# A minibinder against a CheW-like domain

A proline in an arginine-rich loop is the landmark of this site on the target, a CheW-like domain-containing protein from unclassified candidate division NC10.

Target sequence, possibly one domain of the protein: MQRYLSFVVADLALAIPVDQVFEVAPVPPLTRIPRPARHIEGLATLRGKPLPVMDLRKRLGLVNPVMNRHTRMIVAWPGGRRELLGLIVDSVGEILAVGEAESPARIPASWVDEGLLIGAIEIQGRPVLLPDLVKIAECA

Starting minibinder, 69 residues: DALRERARSAIEQFLRENPAEASLFGITAAEFDAEHEEYFSEMTERDIRNLAEITERGIALGPDMYADR

Modelled complex:
Amino acid sequence: MQRYLSFVVADLALAIPVDQVFEVAPVPPLTRIPRPARHIEGLATLRGKPLPVMDLRKRLGLVNPVMNRHTRMIVAWPGGRRELLGLIVDSVGEILAVGEAESPARIPASWVDEGLLIGAIEIQGRPVLLPDLVKIAECA
Amino acid sequence: DALRERARSAIEQFLRENPAEASLFGITAAEFDAEHEEYFSEMTERDIRNLAEITERGIALGPDMYADR
Repeated sequence: MQRYLSFVVADLALAIPVDQVFEVAPVPPLTRIPRPARHIEGLATLRGKPLPVMDLRKRLGLVNPVMNRHTRMIVAWPGGRRELLGLIVDSVGEILAVGEAESPARIPASWVDEGLLIGAIEIQGRPVLLPDLVKIAECA
Repeated sequence: DALRERARSAIEQFLRENPAEASLFGITAAEFDAEHEEYFSEMTERDIRNLAEITERGIALGPDMYADR
């Protein structure tokens, strides 16, 4: 059994394994830099250290996402890396326990870049997308 | 000016000590050495100050703050 942190981008439910999550926080003030790596919104601090922050919504293909009081930053390790990355999402949900019997699911929206997903699974009767954080973190 | 020199010194040191982190700044150590004046010309004074402070704190704390759980 593995635990996942659920979160939302637009109309999609997504999840990543909890052991890839360092923390969840409101979106902090960002410092813009010249020539940012693709999709990086800016730098924040995490316990004093520089933290690159990406808008995951834009990375997945959403046009002109908005900030509001529910917007959160998930600080994660993109699989197999030691560097932390902040990911802006529309909201953060609950932790899901994924049993051995989960079924594959169809991706319910056409706007999302499926090349950035490992796939989708059905959790508690709902499709939940599993993003590929390694591919998502790749700088073009 | 003094602010740009502060930022240049901090970023140069950080990139020297943490070369794998070059993407944080959008520039390699070698490019920064050659281009730091142009790099800062596109930033506001407040962003330069914030970047210097972020970078200086990162140097002081070292890499072990990310030692995981």

That proline is target Pro34, in the loop from Leu30 to Arg35. The site also includes Leu43, Ala44, Pro50 and Pro52 on the target's strands. Nothing here is measured in a laboratory: both structures and outcomes are computed. The starting design has no reliably predicted position on the target, and each variant is made from the running best and compared with it.

Variant 1. Changing asparagine 50 to glycine, in binder helix 3, makes the modelled interaction much stronger. The binder now takes a defined position, with Gly50 just grazing target Thr31. Glycine usually costs helix stability, but losing the side chain plausibly lets this helix lie closer to the target loop. This variant becomes the running best.

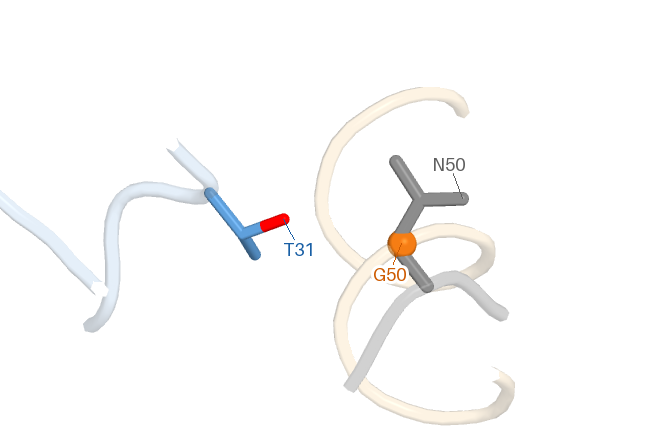
Asparagine 50 to glycine beside target Thr31, with the old side chain gray, the new residue orange and the target blue. Dashes in these pictures mark polar contacts in a single prediction; the description keeps to bonds found in a majority of the models.

Variant 2. Isoleucine 27 to leucine, in a binder loop, has a large negative predicted effect. Either residue only brushes target Arg35, but elsewhere binder Asp47 loses its salt bridge to target Arg32. Moving the side chain's branch point may reshape the loop and alter how the binder sits, though the local contacts do not show this. Ile27 stays.

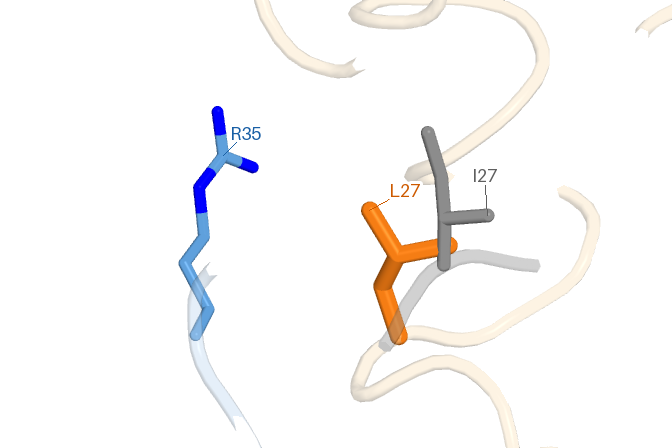
Isoleucine 27 to leucine, shown with target Arg35.

Variant 3. Phenylalanine 40 to leucine in helix 2 and arginine 57 to glutamate in helix 3 are together predicted to be beneficial. Position 40 has no lasting target contact before or after. Glu57 rests against target Gly48, as the arginine does, and adds a hydrogen bond to target Thr45. A carboxylate suits a threonine hydroxyl, which could explain the gain, but neither change is tested alone. Both are carried forward.

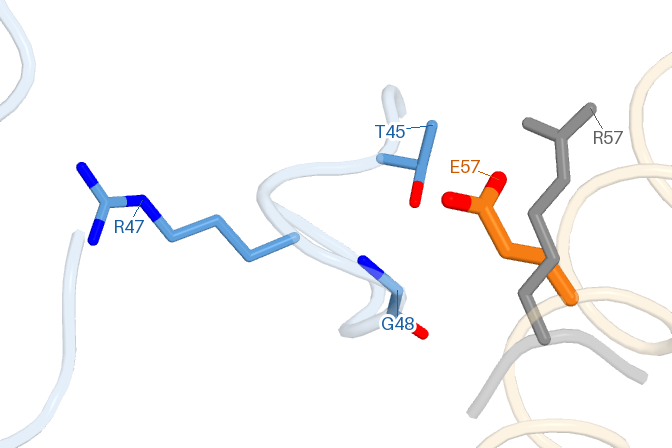
Arginine 57 to glutamate near target Thr45, Arg47 and Gly48.

Variant 4. Phenylalanine 32 to isoleucine in helix 2, with glutamate 53 to aspartate in helix 3, is predicted to destabilize the complex greatly. Neither original residue holds a steady target contact, yet the binder can no longer be placed reliably. The cause may lie in its own fold, since isoleucine fills space differently from an aromatic ring and aspartate favors helices less than glutamate. Both changes are dropped.

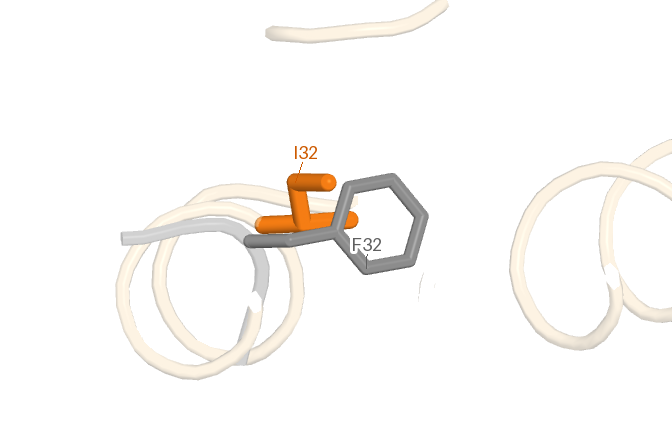
Phenylalanine 32 to isoleucine, overlaid on the earlier pose, with no target residue near enough to draw.

Variant 5. With leucine 24 to isoleucine in a loop and aspartate 47 to serine in helix 3, the modelled interaction gets much weaker. In the running best, Leu24 lies against target Pro52, while Asp47 meets target Arg32 through packing, a salt bridge and a hydrogen bond to its backbone. The variant has no dependable placement. Serine cannot supply the charge and isoleucine may fit the proline less well, so either could be responsible. Neither is kept.

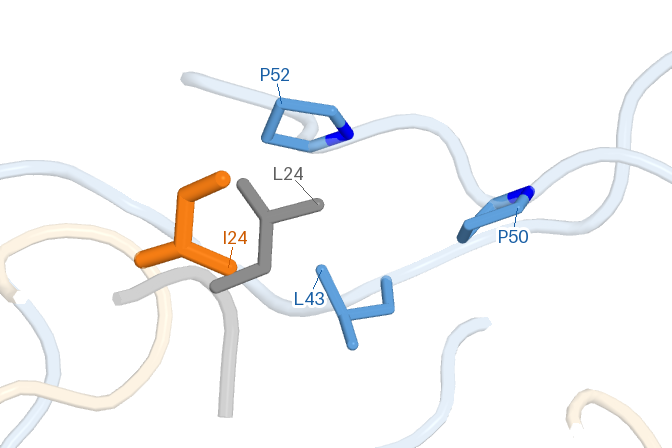
Leucine 24 to isoleucine with target Leu43, Pro50 and Pro52.

Variant 6. Arginine 8 to valine, in helix 1, is predicted to be neutral. Neither side chain steadily engages the target. A salt bridge between binder Glu42 and target Arg35 disappears at no evident cost, suggesting that this pairing contributes little. The running best retains Arg8.

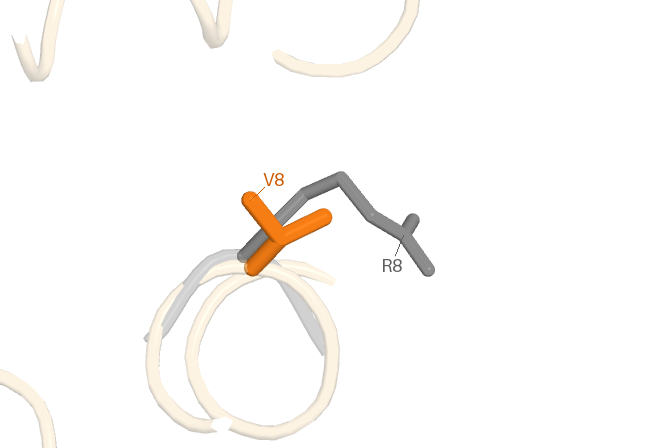
Arginine 8 to valine, with no target residue close enough to show.

Variant 7. Aspartate 47 to serine and glycine 50 to asparagine, both in helix 3, are predicted to be strongly deleterious. Ser47 only skims target Thr31 and Arg32, without the aspartate's salt bridge or hydrogen bond. Asn50 presses against Thr31, while binder Leu51 loses that threonine and binder Ile54 loses target Leu43 and Ala44. Binder Met65 picks up target Arg47. The asparagine may prop the helix away from the surface as the serine weakens its polar anchor. Asp47 and Gly50 remain.

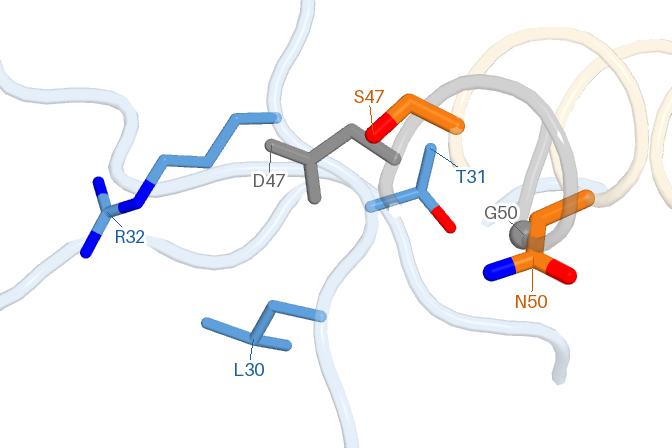
Aspartate 47 to serine and glycine 50 to asparagine beside target Leu30, Thr31 and Arg32.

Variant 8. Phenylalanine 32 to isoleucine, now alone, makes the modelled interaction far weaker. Although Phe32 has no persistent target contact, replacing it leaves the binder without a reliable position. This change is therefore enough to produce a loss like that of variant 4, and the effect of Asp53 remains unknown. The ring probably supports the binder's fold, and it stays.

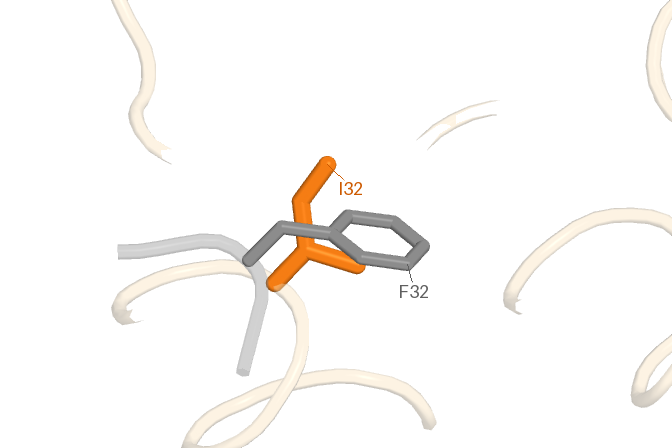
Phenylalanine 32 to isoleucine alone, laid onto the earlier pose, with no target residue within drawing range.

Variant 9. Glycine 58 to alanine in helix 3 and aspartate 64 to arginine in the following loop are predicted to stabilize the complex. Where Gly58 hardly reaches target Gly48, Ala58 sits against target Pro50. Arg64 lightly touches target Lys49, whereas Asp64 has no steady partner. Nearby, binder Met65 gains Pro50 and binder Asp68 forms a salt bridge with Lys49, while binder Phe14 and Tyr66 leave Pro50 and Lys49, respectively. The added methyl may both fill a gap and steady the helix, but the credit cannot be divided. Both changes enter the running best.

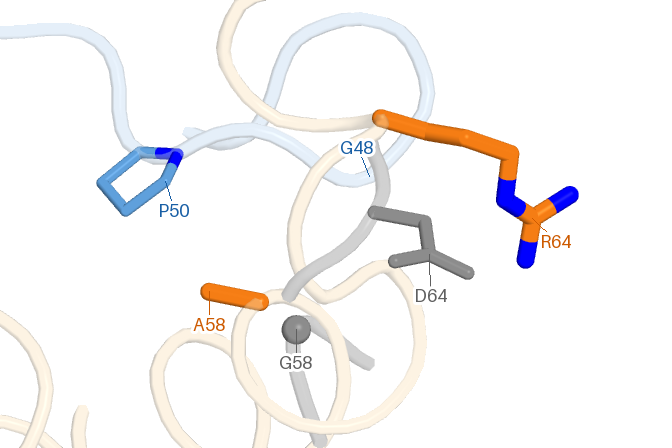
Glycine 58 to alanine and aspartate 64 to arginine, shown with target Gly48 and Pro50.

Variant 10. For leucine 24 to phenylalanine and methionine 43 to histidine, both in loops, the predicted effect is strongly negative. Leu24 covers target Pro50 and Pro52 in the running best, and Met43 lies on target Pro34. No convincing arrangement emerges for the variant. A rigid ring may crowd the first patch, and polar histidine may suit Pro34 less than flexible, nonpolar methionine does. Both changes are set aside.

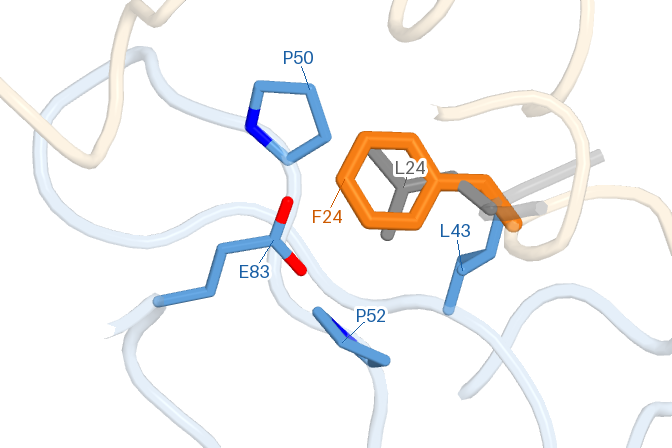
Leucine 24 to phenylalanine near target Leu43, Pro50, Pro52 and Glu83.

Variant 11. Glutamate 42 to alanine, in helix 2, leaves the modelled interaction about the same. Alanine still touches target Pro34, so this contact seems to need only the atoms nearest the backbone, with little help from the charge. The running best keeps Glu42.

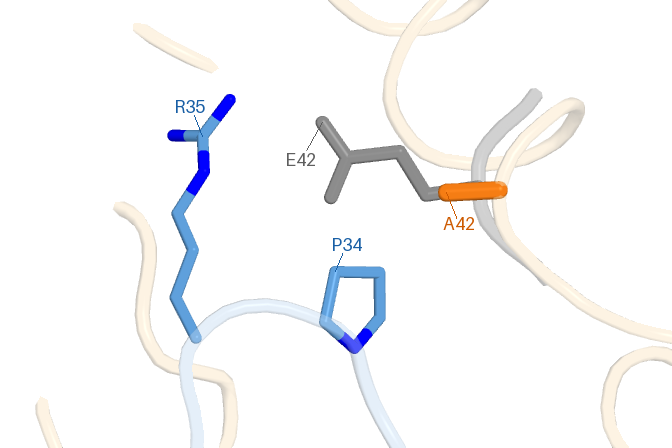
Glutamate 42 to alanine beside target Pro34 and Arg35.

Variant 12. Tyrosine 39 to histidine, also in helix 2, is predicted to destabilize the complex severely. Tyr39 rests on target Pro34, and with histidine the binder's placement becomes uncertain. Electron-rich aromatic rings pair well with proline, and the smaller, more polar imidazole is probably a poor substitute here. Tyr39 is retained.

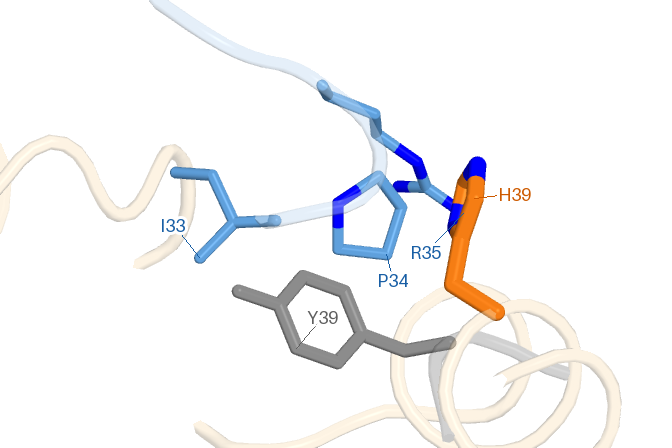
Tyrosine 39 to histidine, overlaid on the earlier pose, with target Ile33, Pro34 and Arg35.

Variant 13. Phenylalanine 14 to leucine in helix 1 and leucine 51 to phenylalanine in helix 3 are predicted to be highly deleterious. Position 14 has no stable target contact either way. Leu51 meets target Ile33, whereas Phe51 also reaches target Pro34 and Leu43, and the binder shifts. Binder Leu24 trades target Pro50 and Pro52 for Glu83, and binder Glu42 leaves Pro34. Binder Phe25 gains Pro50, and binder Gly26 forms a backbone hydrogen bond with target Ala37. The larger ring may wedge the binder into a poorer fit despite these additions, though Leu14 could also disturb the fold. Neither change is adopted.

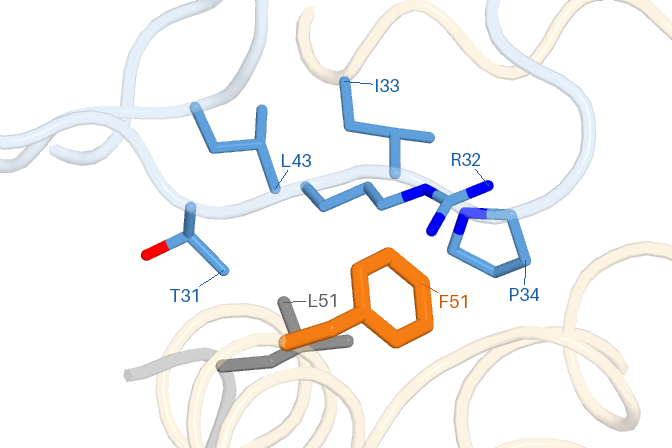
Leucine 51 to phenylalanine among target Thr31, Arg32, Ile33, Pro34 and Leu43.

Variant 14. Phenylalanine 25 to tyrosine in a loop, with glutamate 57 to leucine in helix 3, weakens the modelled interaction sharply. Phe25 grazes target Ile33, and Tyr25 grazes Pro34 as well. Glu57 lies against target Gly48, while Leu57 makes only faint contact there and at Thr45. Binder Leu24 gains target Leu43, but binder Ala58 loses target Pro50. A loosened helix 3 or a poorly accommodated hydroxyl could explain the loss. The running best is unchanged.

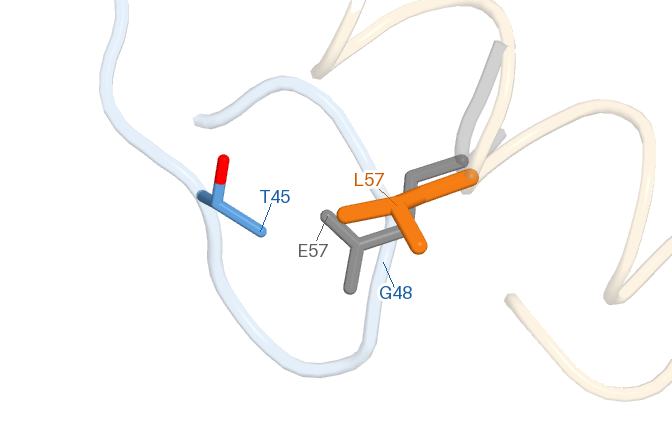
Glutamate 57 to leucine next to target Thr45 and Gly48.

Variant 15. Isoleucine 54 to alanine and alanine 58 to glutamate, a turn apart in helix 3, have a large negative predicted effect. Ile54 spans target Leu43, Ala44 and Pro50, and Ala58 shares that proline. The variant cannot be positioned with confidence. One change strips nonpolar bulk from this patch and the other brings a charge to it, so both are plausible causes. Both are discarded.

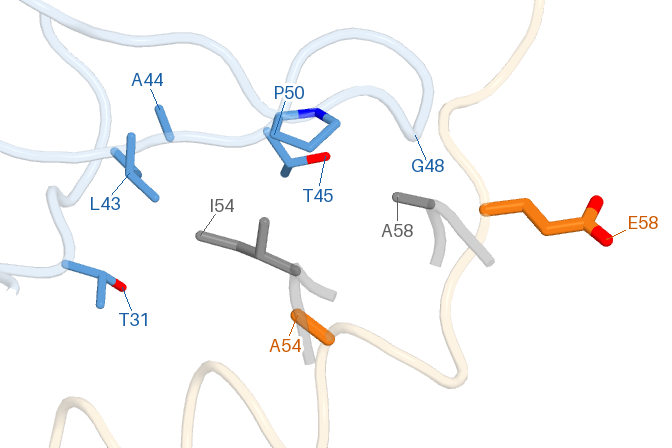
Isoleucine 54 to alanine and alanine 58 to glutamate, laid onto the earlier pose, with target residues including Leu43, Ala44 and Pro50.

Variant 16. Leucine 24 to tyrosine in its loop and glutamate 57 to tyrosine in helix 3 are predicted to destabilize the complex greatly. Tyr24 keeps target Pro52 but gives up Pro50, and Tyr57 preserves the contact with target Gly48. Binder Phe14 returns to Pro50, while binder Asp68 loses its salt bridge to target Lys49. The bulkier rings may disturb the fit around these strands, though their separate effects are unknown. Leu24 and Glu57 stay.

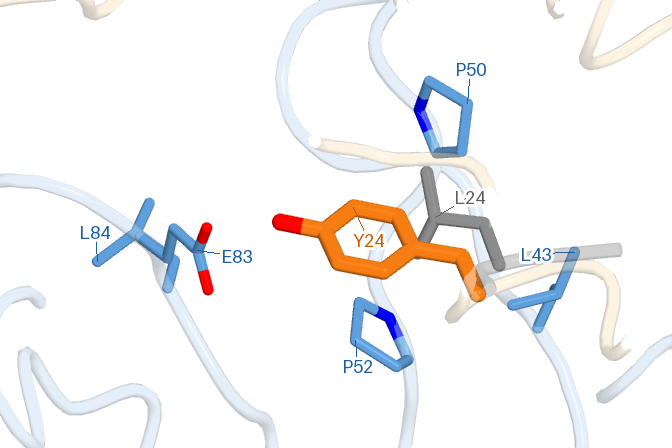
Leucine 24 to tyrosine with target Leu43, Pro50, Pro52, Glu83 and Leu84.

Variant 17. With phenylalanine 25 to asparagine in a loop and arginine 69 to methionine at the C-terminus, the modelled interaction gets far weaker. Phe25 only brushes target Ile33, whereas Arg69 lies along target Arg82 and Glu83 and hydrogen-bonds to the Arg82 backbone. The variant has no trustworthy placement. Methionine lacks arginine's charge and side-chain donors, and asparagine may unsettle packing within the binder's loop, so either could matter. Neither is carried forward.

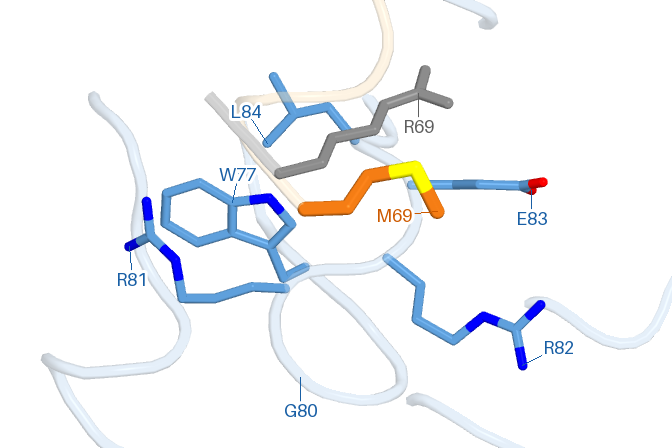
Arginine 69 to methionine, overlaid on the earlier pose, with target residues including Trp77, Arg82 and Glu83.

The best design overall is variant 9: DALRERARSAIEQFLRENPAEASLFGITAAEFDAEHEEYLSEMTERDIRGLAEITEEAIALGPRMYADR

It carries phenylalanine 40 to leucine, asparagine 50 to glycine, arginine 57 to glutamate, glycine 58 to alanine and aspartate 64 to arginine. Its interface is confidently predicted, and its modelled interaction is much stronger than that of the starting design.

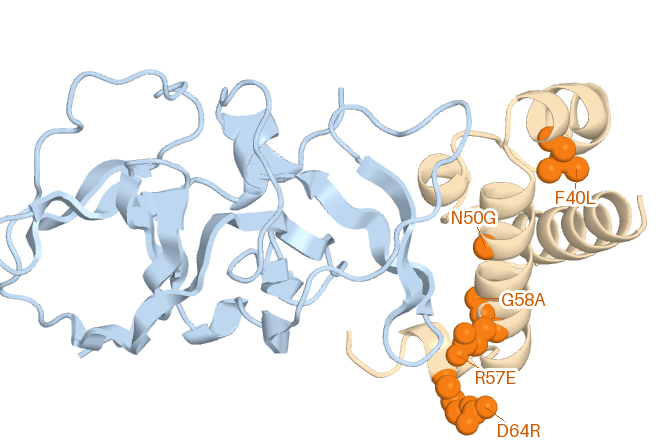
The final complex, with the target pale blue, the binder pale orange and side chains that differ from the start as orange spheres.

The predictions favor a binder that lays helix 3 closely across the site, with side chains sized to fit. Glycine at binder position 50, facing target Thr31, is the only gain isolated to a single change. Along that helix, the favored set is Asp47 at target Arg32, Leu51 on Ile33, Ile54 over Leu43, Ala44 and Pro50, and a small Ala58 on Pro50. Binder Glu57 sits at target Gly48, although its hydrogen bond to Thr45 does not persist in the final design.

The target's prolines are predicted to prefer nonpolar cover: binder Tyr39 and Met43 at Pro34, and binder Leu24 at Pro50 and Pro52. Of these, only Tyr39 is tested alone, though every variant replacing Leu24 fares far worse. Charged binder residues complete the modelled interface, with Glu35 at target Arg35, Asp68 at Lys49 and Arg69 at Arg82 and Glu83. Glu35 and Asp68 are untested, as are binder Leu61 and Met65, which both lie against Lys49.

Binder positions 8 and 42 tolerate valine and alanine, respectively. The predictions argue against histidine at 39 and asparagine at 50 and, on the weaker evidence of paired changes, against aromatic rings at 24 or 51, serine at 47, alanine at 54 and glutamate at 58. They also favor keeping Ile27 and Phe32, where even a nonpolar replacement is predicted to be very costly despite little or no contact with the target.